# Reading an antibody interface with a bacterial DUF2188 protein

Target, a bacterial DUF2188 domain-containing protein: MPWNKNDYPDAMKNLNKEVKEKAIEIANSLVEDGYEEGRAIPIAIDEAEKIGNTKNDEIYQLINQNDQWAIKKEGAERASKTFETKEEALKYGDELLAKKQIQLKVYKKDGALERTKKYSEK

Starting antibody Fv, heavy-chain and light-chain variable domains: VH: QVQLQQSGSELVRPGASVKLSCKASGYVTDKGADHWVKQRPGQGLEWIGTIYRTLLMTYYDEKFKNKATLTVDTSSSTAFMQLSSLTSEDSAVYFCTREDRYPETGEVSDYWGQGTLVTVSA VL: QAVVTQESALTTSPGETVTLTCRSSTGAVTTNDYANWVQEKPDHFFTGLIGDTNNRFPGVPARFSGSLIGHKAALTITGAQTEDESVYFCALEKGGLMVFGGGTKLTVL

This is the structural model for those sequences.
């Protein structure tokens, strides 16, 4: 993790706190996936500003499908990512909530809604 | 060793939608991106958009923002592009490319599909 | 990136060194433009050659190299072979947005 709230790229200095923290997390994820800092930082800033400046009405579902756990955008035909266990799916879902301004609807195995998690949830 | 197999050619009417697929076979990683490219007969390449498998971020050329929708299914290593409201200007061969990143070694791999012909005919 | 420009055509001979260039209308090409080079052979057969300015992809022959020359991205073929007769595209990327050049037709006679 090359950056944190106390040590971040100069290009992020004028971002408000919420957007800056998002940009830091996104940039760290890109660098961890093997992208150079000069590529990761602009992408992270742009993505974080979309989340912070635009009301994000995207809703994601965490559901059991085909004996796997899936995270999928509400209204999409196919899953964005699938997992063997609900715990793995929840971990990915929590990472997604931390980095994007979305809602995550968590469903039980029988299809009943268990809870809805939100970006600003404490 | 990785091969990208794109879906078969499409003959469609104006105003319709089509969803193209791009399935990777072989050993692949979730780290990287998928890019989509358009080539009209006798012409060069146009970048349509990119989906980063990192947090499923999408980027589109301005001309394609209201035309193309990119998604992925990581469980099947398949990328998708939906083209909507088709016109004769959308008749082209469409290519997917897959970028796989291996941060442990710094290696980056690049793969191209064989192309999918879309013909929009009145 | 507004416009990315390549030579429309170049001719070389087997064994010669040839350099293809890729210019941006917005300014000098730097390592922050992450230049990519792609080869197109007949029947829409595309092969990635170079990513991130100078990173040769696995399996690409060593005669292909990428660099920055005179504020442009460059693809150099050292010791051109007849099979290198192809169309070569560059692409530049900034802020997640990518632009292809018009392609260079390389003839090897």
């Amino acid at each position: 993790m090359p950056w944190n709230k106390n040590d971040y790229p100069d290009a992020m200095k004028n971002l408000n706190k919420e957007v800056k923290e998002k940009a830091i997390e996104i940039a760290n994820s890109l660098v961890e996936d093997g992208y150079e800092e000069g590529r990761a930082i602009p992408i992270a800033i742009d993505e974080a500003e979309k989340i912070g400046n635009t009301k994000n009405d995207e809703i994601y579902q965490l559901i059991n499908q085909n004996d796997q756990w899936a995270i999928k955008k509400e209204g999409a035909e196919r899953a964005s990512k699938t997992f063997e266990t609900k715990e793995e799916a929840l971990k990915y879902g929590d990472e997604l909530l931390a980095k994007k301004q979305i809602q995550l609807k968590v469903y039980k195995k029988d299809g009943a809604l268990e809870r809805t998690k939100k970006y600003s949830e404490k | 060793q990785v091969q990208l197999q794109q879906s078969g050619s499409e003959l469609v009417r104006p105003g319709a939608s089509v969803k193209l697929s791009c399935k990777a076979s072989g050993y692949v990683t979730d780290k990287g991106a998928d890019h989509w490219v358009k080539q009209r007969p006798g012409q060069g390449l146009e970048w349509i958009g990119t989906i980063y498998r990192t947090l499923l971020m999408t980027y589109y050329d301005e001309k394609f923002k209201n035309k193309a929708t990119l998604t992925v299914d990581t469980s099947s290593s398949t990328a998708f592009m939906q083209l909507s409201s088709l016109t004769s200007e959308d008749s082209a061969v469409y290519f997917c490319t897959r970028e796989d990143r291996y941060p442990e070694t710094g290696e980056v791999s690049d793969y191209w599909g064989q192309g999918t012909l879309v013909t929009v005919s009145a | 990136q507004a416009v990315v420009t390549q030579e429309s055509a170049l001719t070389t001979s087997p064994g010669e060194t040839v350099t293809l260039t890729c210019r941006s209308s917005t300014g000098a090409v730097t390592t922050n433009d992450y230049a990519n080079w792609v080869q197109e052979k007949p029947d829409h057969f595309f092969t990635g050659l170079i990513g991130d300015t100078n990173n040769r992809f696995p399996g690409v022959p060593a005669r292909f190299s990428g660099s920055l020359i005179g504020h442009k991205a460059a693809l150099t073929i050292t010791g051109a072979q007849t099979e290198d007769e192809s169309v070569y595209f560059c692409a530049l990327e900034k802020g997640g947005l990518m632009v292809f050049g018009g392609g260079t037709k390389l003839t090897v006679l």

The site spans two helical stretches of the target and the G34–Y35–E36 loop between them. One stretch carries I26, S29, E32 and D33, and the other G38, R39, P42, I43, D46, E47 and K50.

Every structure here is modelled, and every gain, loss or tie is a computational estimate, not a measurement. Each trial mutates the working design, the best so far, and is compared with it. Numbering is sequential along each chain. Antibody residues are marked heavy-chain or light-chain, and unmarked residues are the target's.

## Around D33 and the Y35 loop

Q: What do heavy-chain T54S in CDR-H2 and P103G in CDR-H3 do?

A: The pair ranks worse than the starting design. Heavy-chain T54 nestles against S29, L30 and D33 and hydrogen-bonds to D33, whereas serine keeps only the bond. Glycine trades the proline's contact with E32 and D33 for a backbone hydrogen bond to D33, and the antibody repositions. The lost packing probably outweighs the new bond.

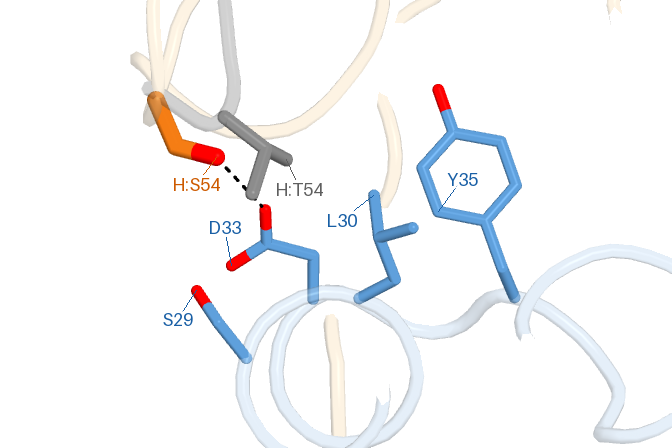
Heavy-chain T54S near S29, L30, D33 and Y35, with the old side chain gray, the new one orange and target residues blue. Here and below, any dashes link polar atoms that lie close in one sampled model; the description keeps to bonds found in a majority of the models.

Q: How do heavy-chain G32M in CDR-H1 and E99M and R101M in CDR-H3 fare?

A: They score far below the working design, with no reliable binding mode predicted. Originally, the heavy-chain G32 backbone and heavy-chain E99 hydrogen-bond to Y35, while heavy-chain R101 lies against that ring and bonds to the G34 backbone. Methionines may be too nonpolar for this network.

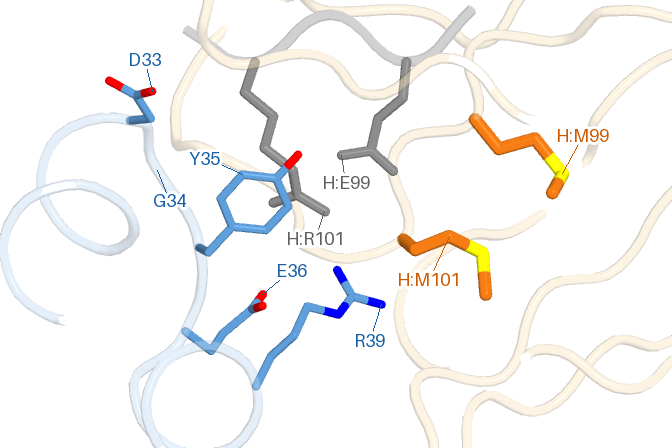
Heavy-chain R101M and E99M, overlaid near D33, G34, Y35, E36 and R39.

Q: What about heavy-chain K31Y and G32M in CDR-H1, with light-chain D52E in CDR-L2?

A: The calculation strongly disfavors them and cannot place the antibody with confidence. Heavy-chain K31 normally rests against D33, and light-chain D52 forms a salt bridge with R39. Glutamate preserves that charge, so crowding near Y35 from the bulkier CDR-H1 residues is a plausible, unproven cause.

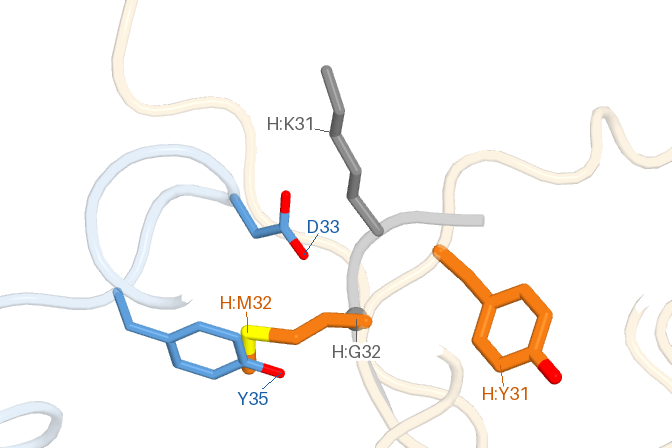
Heavy-chain G32M and K31Y, overlaid near D33 and Y35.

Q: What follows from heavy-chain D30T in CDR-H1 and T54V, plus light-chain Y34K in CDR-L1?

A: This variant ranks far worse, and its placement is uncertain. Heavy-chain D30 has no lasting contact to lose, but valine lacks the hydroxyl that heavy-chain T54 offers D33. Light-chain Y34 covers G38 and R39 and bonds to the R39 backbone, so lysine may bring an unwelcome positive charge there.

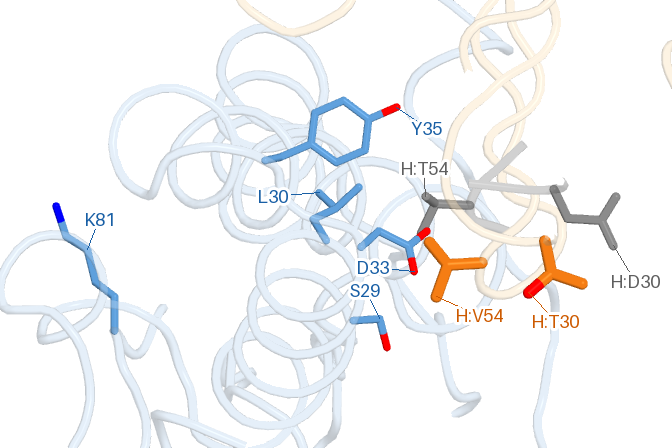
Heavy-chain T54V and D30T, shown with S29, L30, D33, Y35 and K81.

## CDR-H3 and its neighbors

Q: What happens with heavy-chain E99W and P103H?

A: They are heavily disfavored by the calculation, leaving no dependable model of the complex. Tryptophan cannot accept a hydrogen bond from Y35 as glutamate can, and histidine replaces the compact proline beside E32 and D33. Either ring may be hard to accommodate.

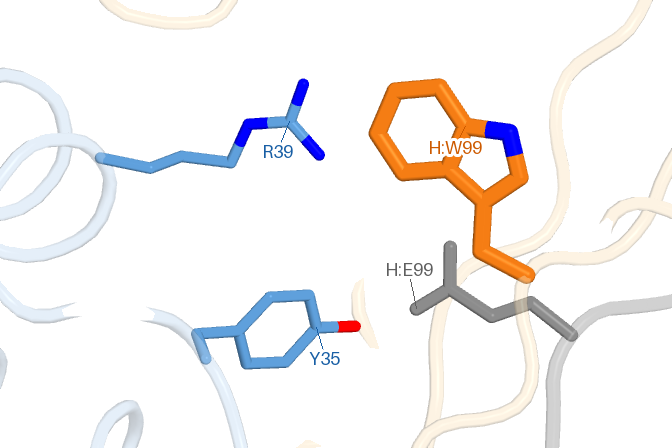
Heavy-chain E99W near Y35 and R39.

Q: How does heavy-chain R101E do alongside light-chain G96Y in CDR-L3?

A: The pair scores far below the working design, without a convincing docked arrangement. Heavy-chain R101 sits near the like-charged R39, which makes reversing its charge look attractive. Glutamate, however, cannot donate a hydrogen bond to the G34 backbone. Light-chain G96 only grazes I43, and tyrosine may not fit there.

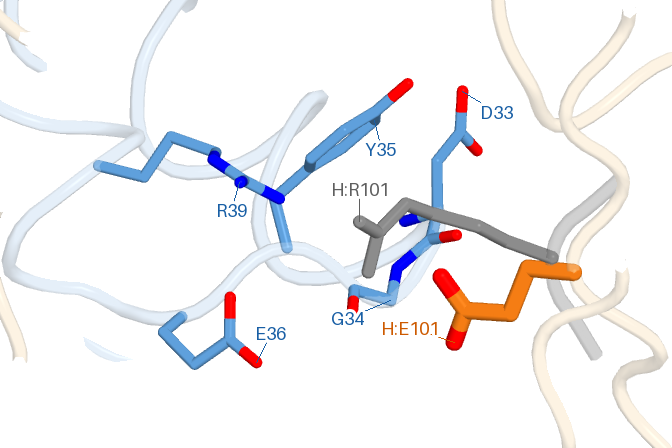
Heavy-chain R101E, overlaid near D33, G34, Y35, E36 and R39.

Q: And heavy-chain R101W with light-chain Y34V?

A: These rank far worse, and the prediction settles on no clear position. Tryptophan could in principle stack with Y35, but it lacks arginine's flexible reach toward G34. Valine removes the light-chain ring that covers G38 and R39, so both sides of the target loop may lose support.

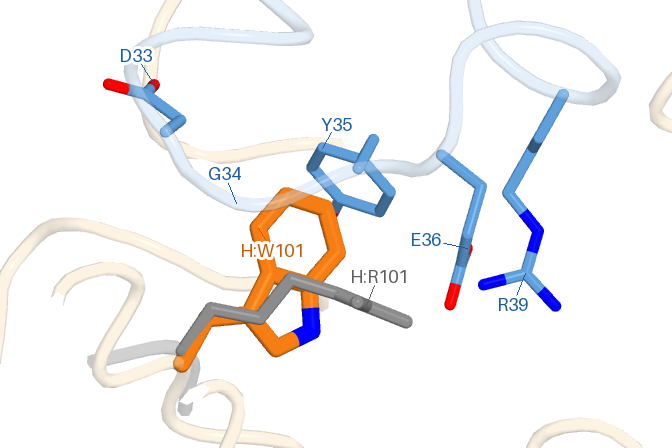
Heavy-chain R101W, overlaid near D33, G34, Y35, E36 and R39.

Q: Where do heavy-chain G32P and R101V leave the design?

A: The variant scores far below the working design, with its docking unresolved. Proline restricts the backbone that bonds to Y35 and has no amide hydrogen to donate. Valine is probably too short to lie along Y35 as arginine does.

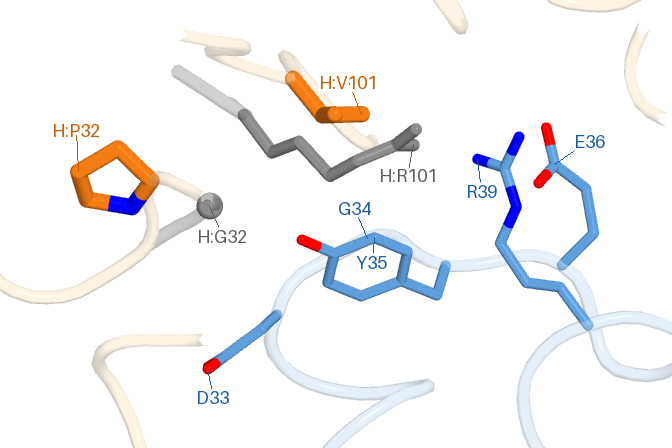
Heavy-chain R101V and G32P, overlaid near D33, G34, Y35, E36 and R39.

## CDR-H2 and the surface around I43

Q: What comes of heavy-chain M57S in CDR-H2 with R101N?

A: The calculation strongly disfavors the pair and yields no trustworthy complex. Heavy-chain M57 lies against L30, I43 and E47, a partly hydrophobic surface that serine would cover poorly. Asparagine is polar but much shorter than arginine. The repeated setbacks suggest that heavy-chain R101 matters, although it is never mutated alone.

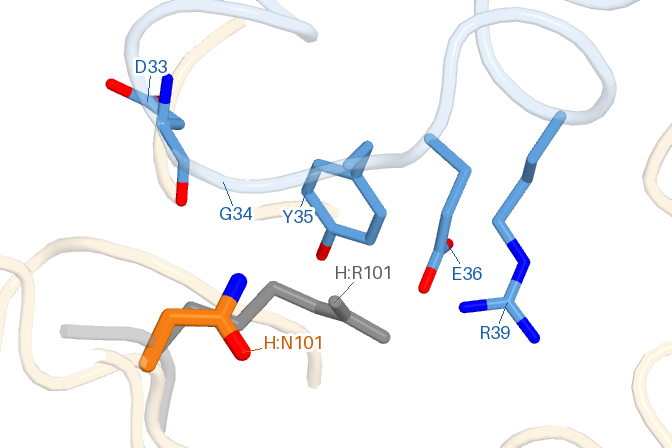
Heavy-chain R101N, overlaid near D33, G34, Y35, E36 and R39.

Q: How are heavy-chain M57N and light-chain D52R received?

A: They rank far worse, with no well-defined binding mode. Asparagine would put a polar amide against L30 and I43. Arginine would replace the salt-bridge partner of R39 with a like charge, and either change could explain the drop.

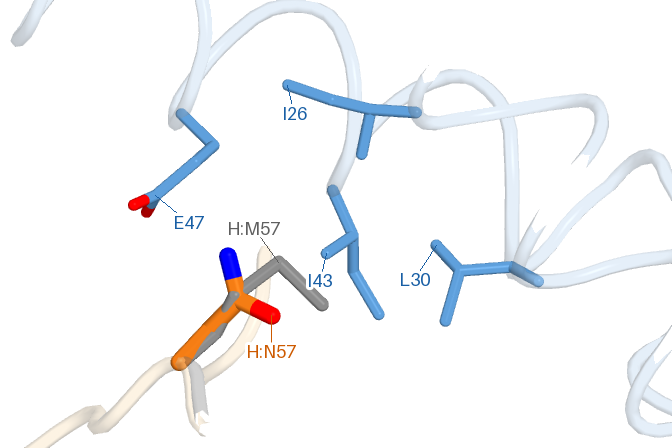
Heavy-chain M57N, overlaid near I26, L30, I43 and E47.

Q: What is the effect of heavy-chain D30P and M57I?

A: The pair scores above the starting design, and both mutations enter the working design. The antibody repositions, with isoleucine meeting L30, I43 and E47 just as methionine does. Heavy-chain position 30 still has no persistent contact. Less flexible residues may help, but the contacts alone do not explain the gain.

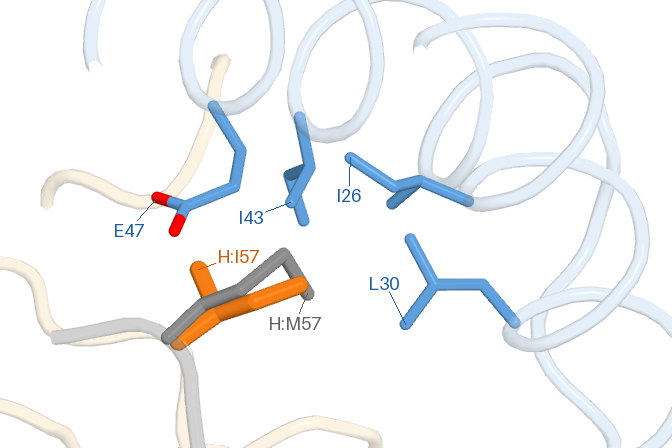
Heavy-chain M57I, overlaid near I26, L30, I43 and E47.

Q: What do heavy-chain Y52F in CDR-H2 and the reversion I57M bring?

A: They are disfavored by the calculation. Phenylalanine retains the tyrosine's contact with Y35 and I43, and methionine keeps the isoleucine's partners while also reaching I26. Touching more residues is evidently not enough, and the contacts leave the decline unexplained.

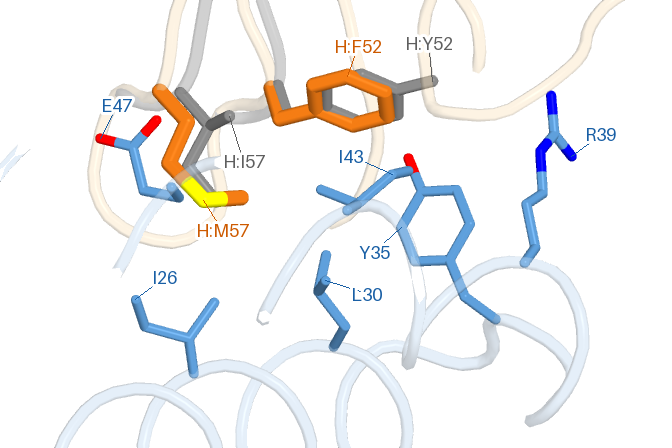
Heavy-chain I57M and Y52F near I26, L30, Y35, R39, I43 and E47.

Q: Suppose heavy-chain Y52F comes with heavy-chain P103E and light-chain D52L?

A: That combination ranks worse. Phenylalanine again meets Y35 and I43, but glutamate loses the proline's contact with E32 and D33, perhaps repelled by these acids. Leucine touches E36 and gives up the R39 salt bridge. Hydrogen bonds from heavy-chain E99 to Y35 and light-chain Y34 to R39 also disappear. A new salt bridge between heavy-chain R101 and E36 apparently cannot compensate.

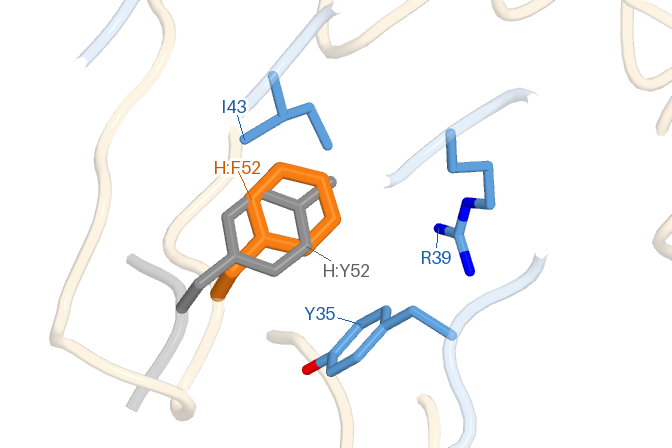
Heavy-chain Y52F near Y35, R39 and I43.

Q: How does heavy-chain I57M fare with light-chain D33N in CDR-L1 and G95L in CDR-L3?

A: It scores below the working design. Methionine gains I26 but loses I43, and light-chain position 33 has no regular contact either way. Light-chain G95 skims P42, I43 and D46, whereas leucine brushes only P42. Poorer coverage of I43 may contribute.

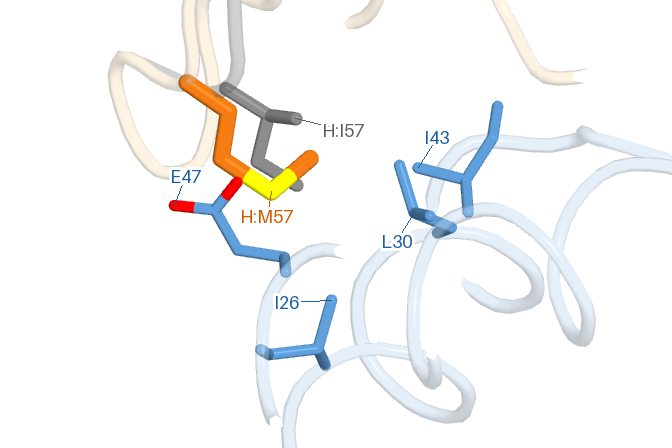
Heavy-chain I57M near I26, L30, I43 and E47.

## The rim and the flanking helices

Q: What results from heavy-chain V28T and D34S, both in CDR-H1?

A: The calculation favors them, and both are carried forward. Neither position holds a contact with the target before or after. However, the heavy-chain A33 backbone gains a hydrogen bond to Y35, and contact with S29 passes from heavy-chain T54 to heavy-chain L55. The benefit is probably indirect, through the shape of CDR-H1.

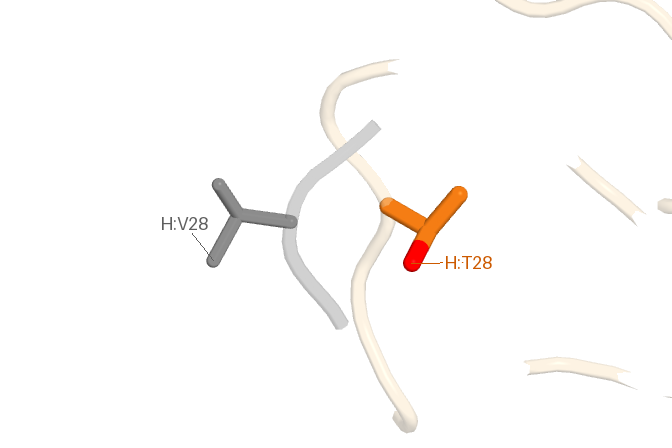
Heavy-chain V28T in an overlay, with no target residue close enough to draw.

Q: What about heavy-chain L56G in CDR-H2 with light-chain N32R and D33N in CDR-L1?

A: This set ranks better and joins the working design. Where light-chain N32 has no stable contact, arginine reaches G38, rests against it and hydrogen-bonds to its backbone. The other mutated positions stay out of contact. Heavy-chain T54 loses its packing against D33, and light-chain Y34 its bond to the R39 backbone. The arginine is a plausible source of the gain, though it is not tested alone.

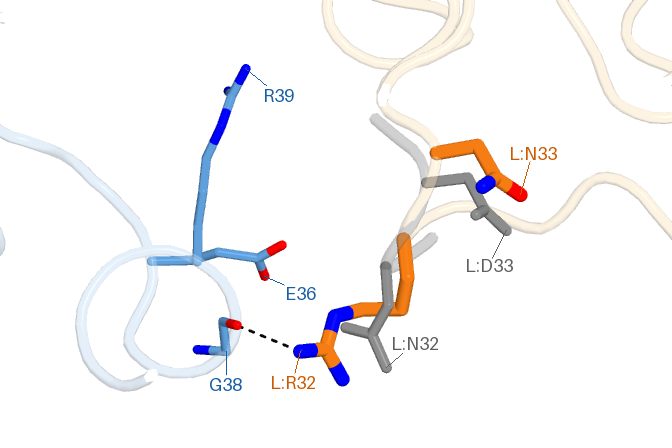
Light-chain N32R and D33N near E36, G38 and R39.

Q: How do heavy-chain Y52W and L55I in CDR-H2 compare?

A: They score below the working design. Tryptophan adds L30 to the tyrosine's contacts with Y35 and I43, and heavy-chain T54 regains its packing against D33. But isoleucine keeps only S29 where leucine also reaches I26, and heavy-chain I57 loses I43. The larger ring may displace a neighbor from the hydrophobic surface.

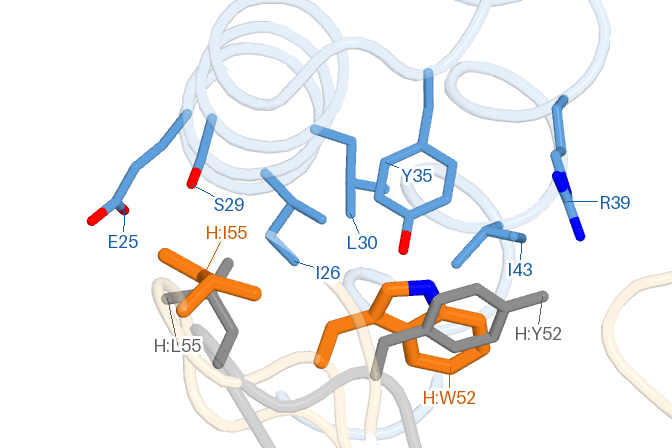
Heavy-chain Y52W and L55I near E25, I26, S29, L30, Y35, R39 and I43.

## The interface as a whole

The best design carries heavy-chain V28T, D30P, D34S, L56G and M57I, with light-chain N32R and D33N. It ranks far better than the start, and its interface is predicted with confidence.

Its sequence is: VH: QVQLQQSGSELVRPGASVKLSCKASGYTTPKGASHWVKQRPGQGLEWIGTIYRTLGITYYDEKFKNKATLTVDTSSSTAFMQLSSLTSEDSAVYFCTREDRYPETGEVSDYWGQGTLVTVSA VL: QAVVTQESALTTSPGETVTLTCRSSTGAVTTRNYANWVQEKPDHFFTGLIGDTNNRFPGVPARFSGSLIGHKAALTITGAQTEDESVYFCALEKGGLMVFGGGTKLTVL

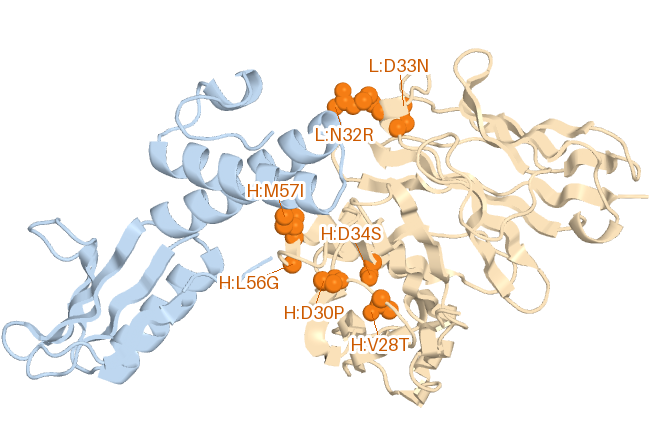
The final complex, with the target pale blue, the antibody pale orange and side chains that differ from the start as orange spheres.

Because the mutations come in groups, preferences at single positions are inferences. Around Y35, the predictions favor hydrogen bonds from heavy-chain E99 and the CDR-H1 backbone, with heavy-chain Y52 and R101 against the ring and glycine kept at heavy-chain position 32. At D33, they favor the hydroxyl of heavy-chain T54, flanked by heavy-chain K31 and P103.

On the helices, they favor medium-sized hydrophobic side chains: heavy-chain L55 at I26 and S29, and heavy-chain I57 at I43 and E47. Heavy-chain Y59 both covers I43 and bonds to D46. R39 is best met by the acidic light-chain D52 and E93 and the ring of light-chain Y34, while light-chain R32 reaches the G38 backbone.

The predictions argue against combinations that crowd the Y35 loop, replace heavy-chain R101, make heavy-chain position 57 small and polar, or put positive charge in place of the light-chain partners of R39.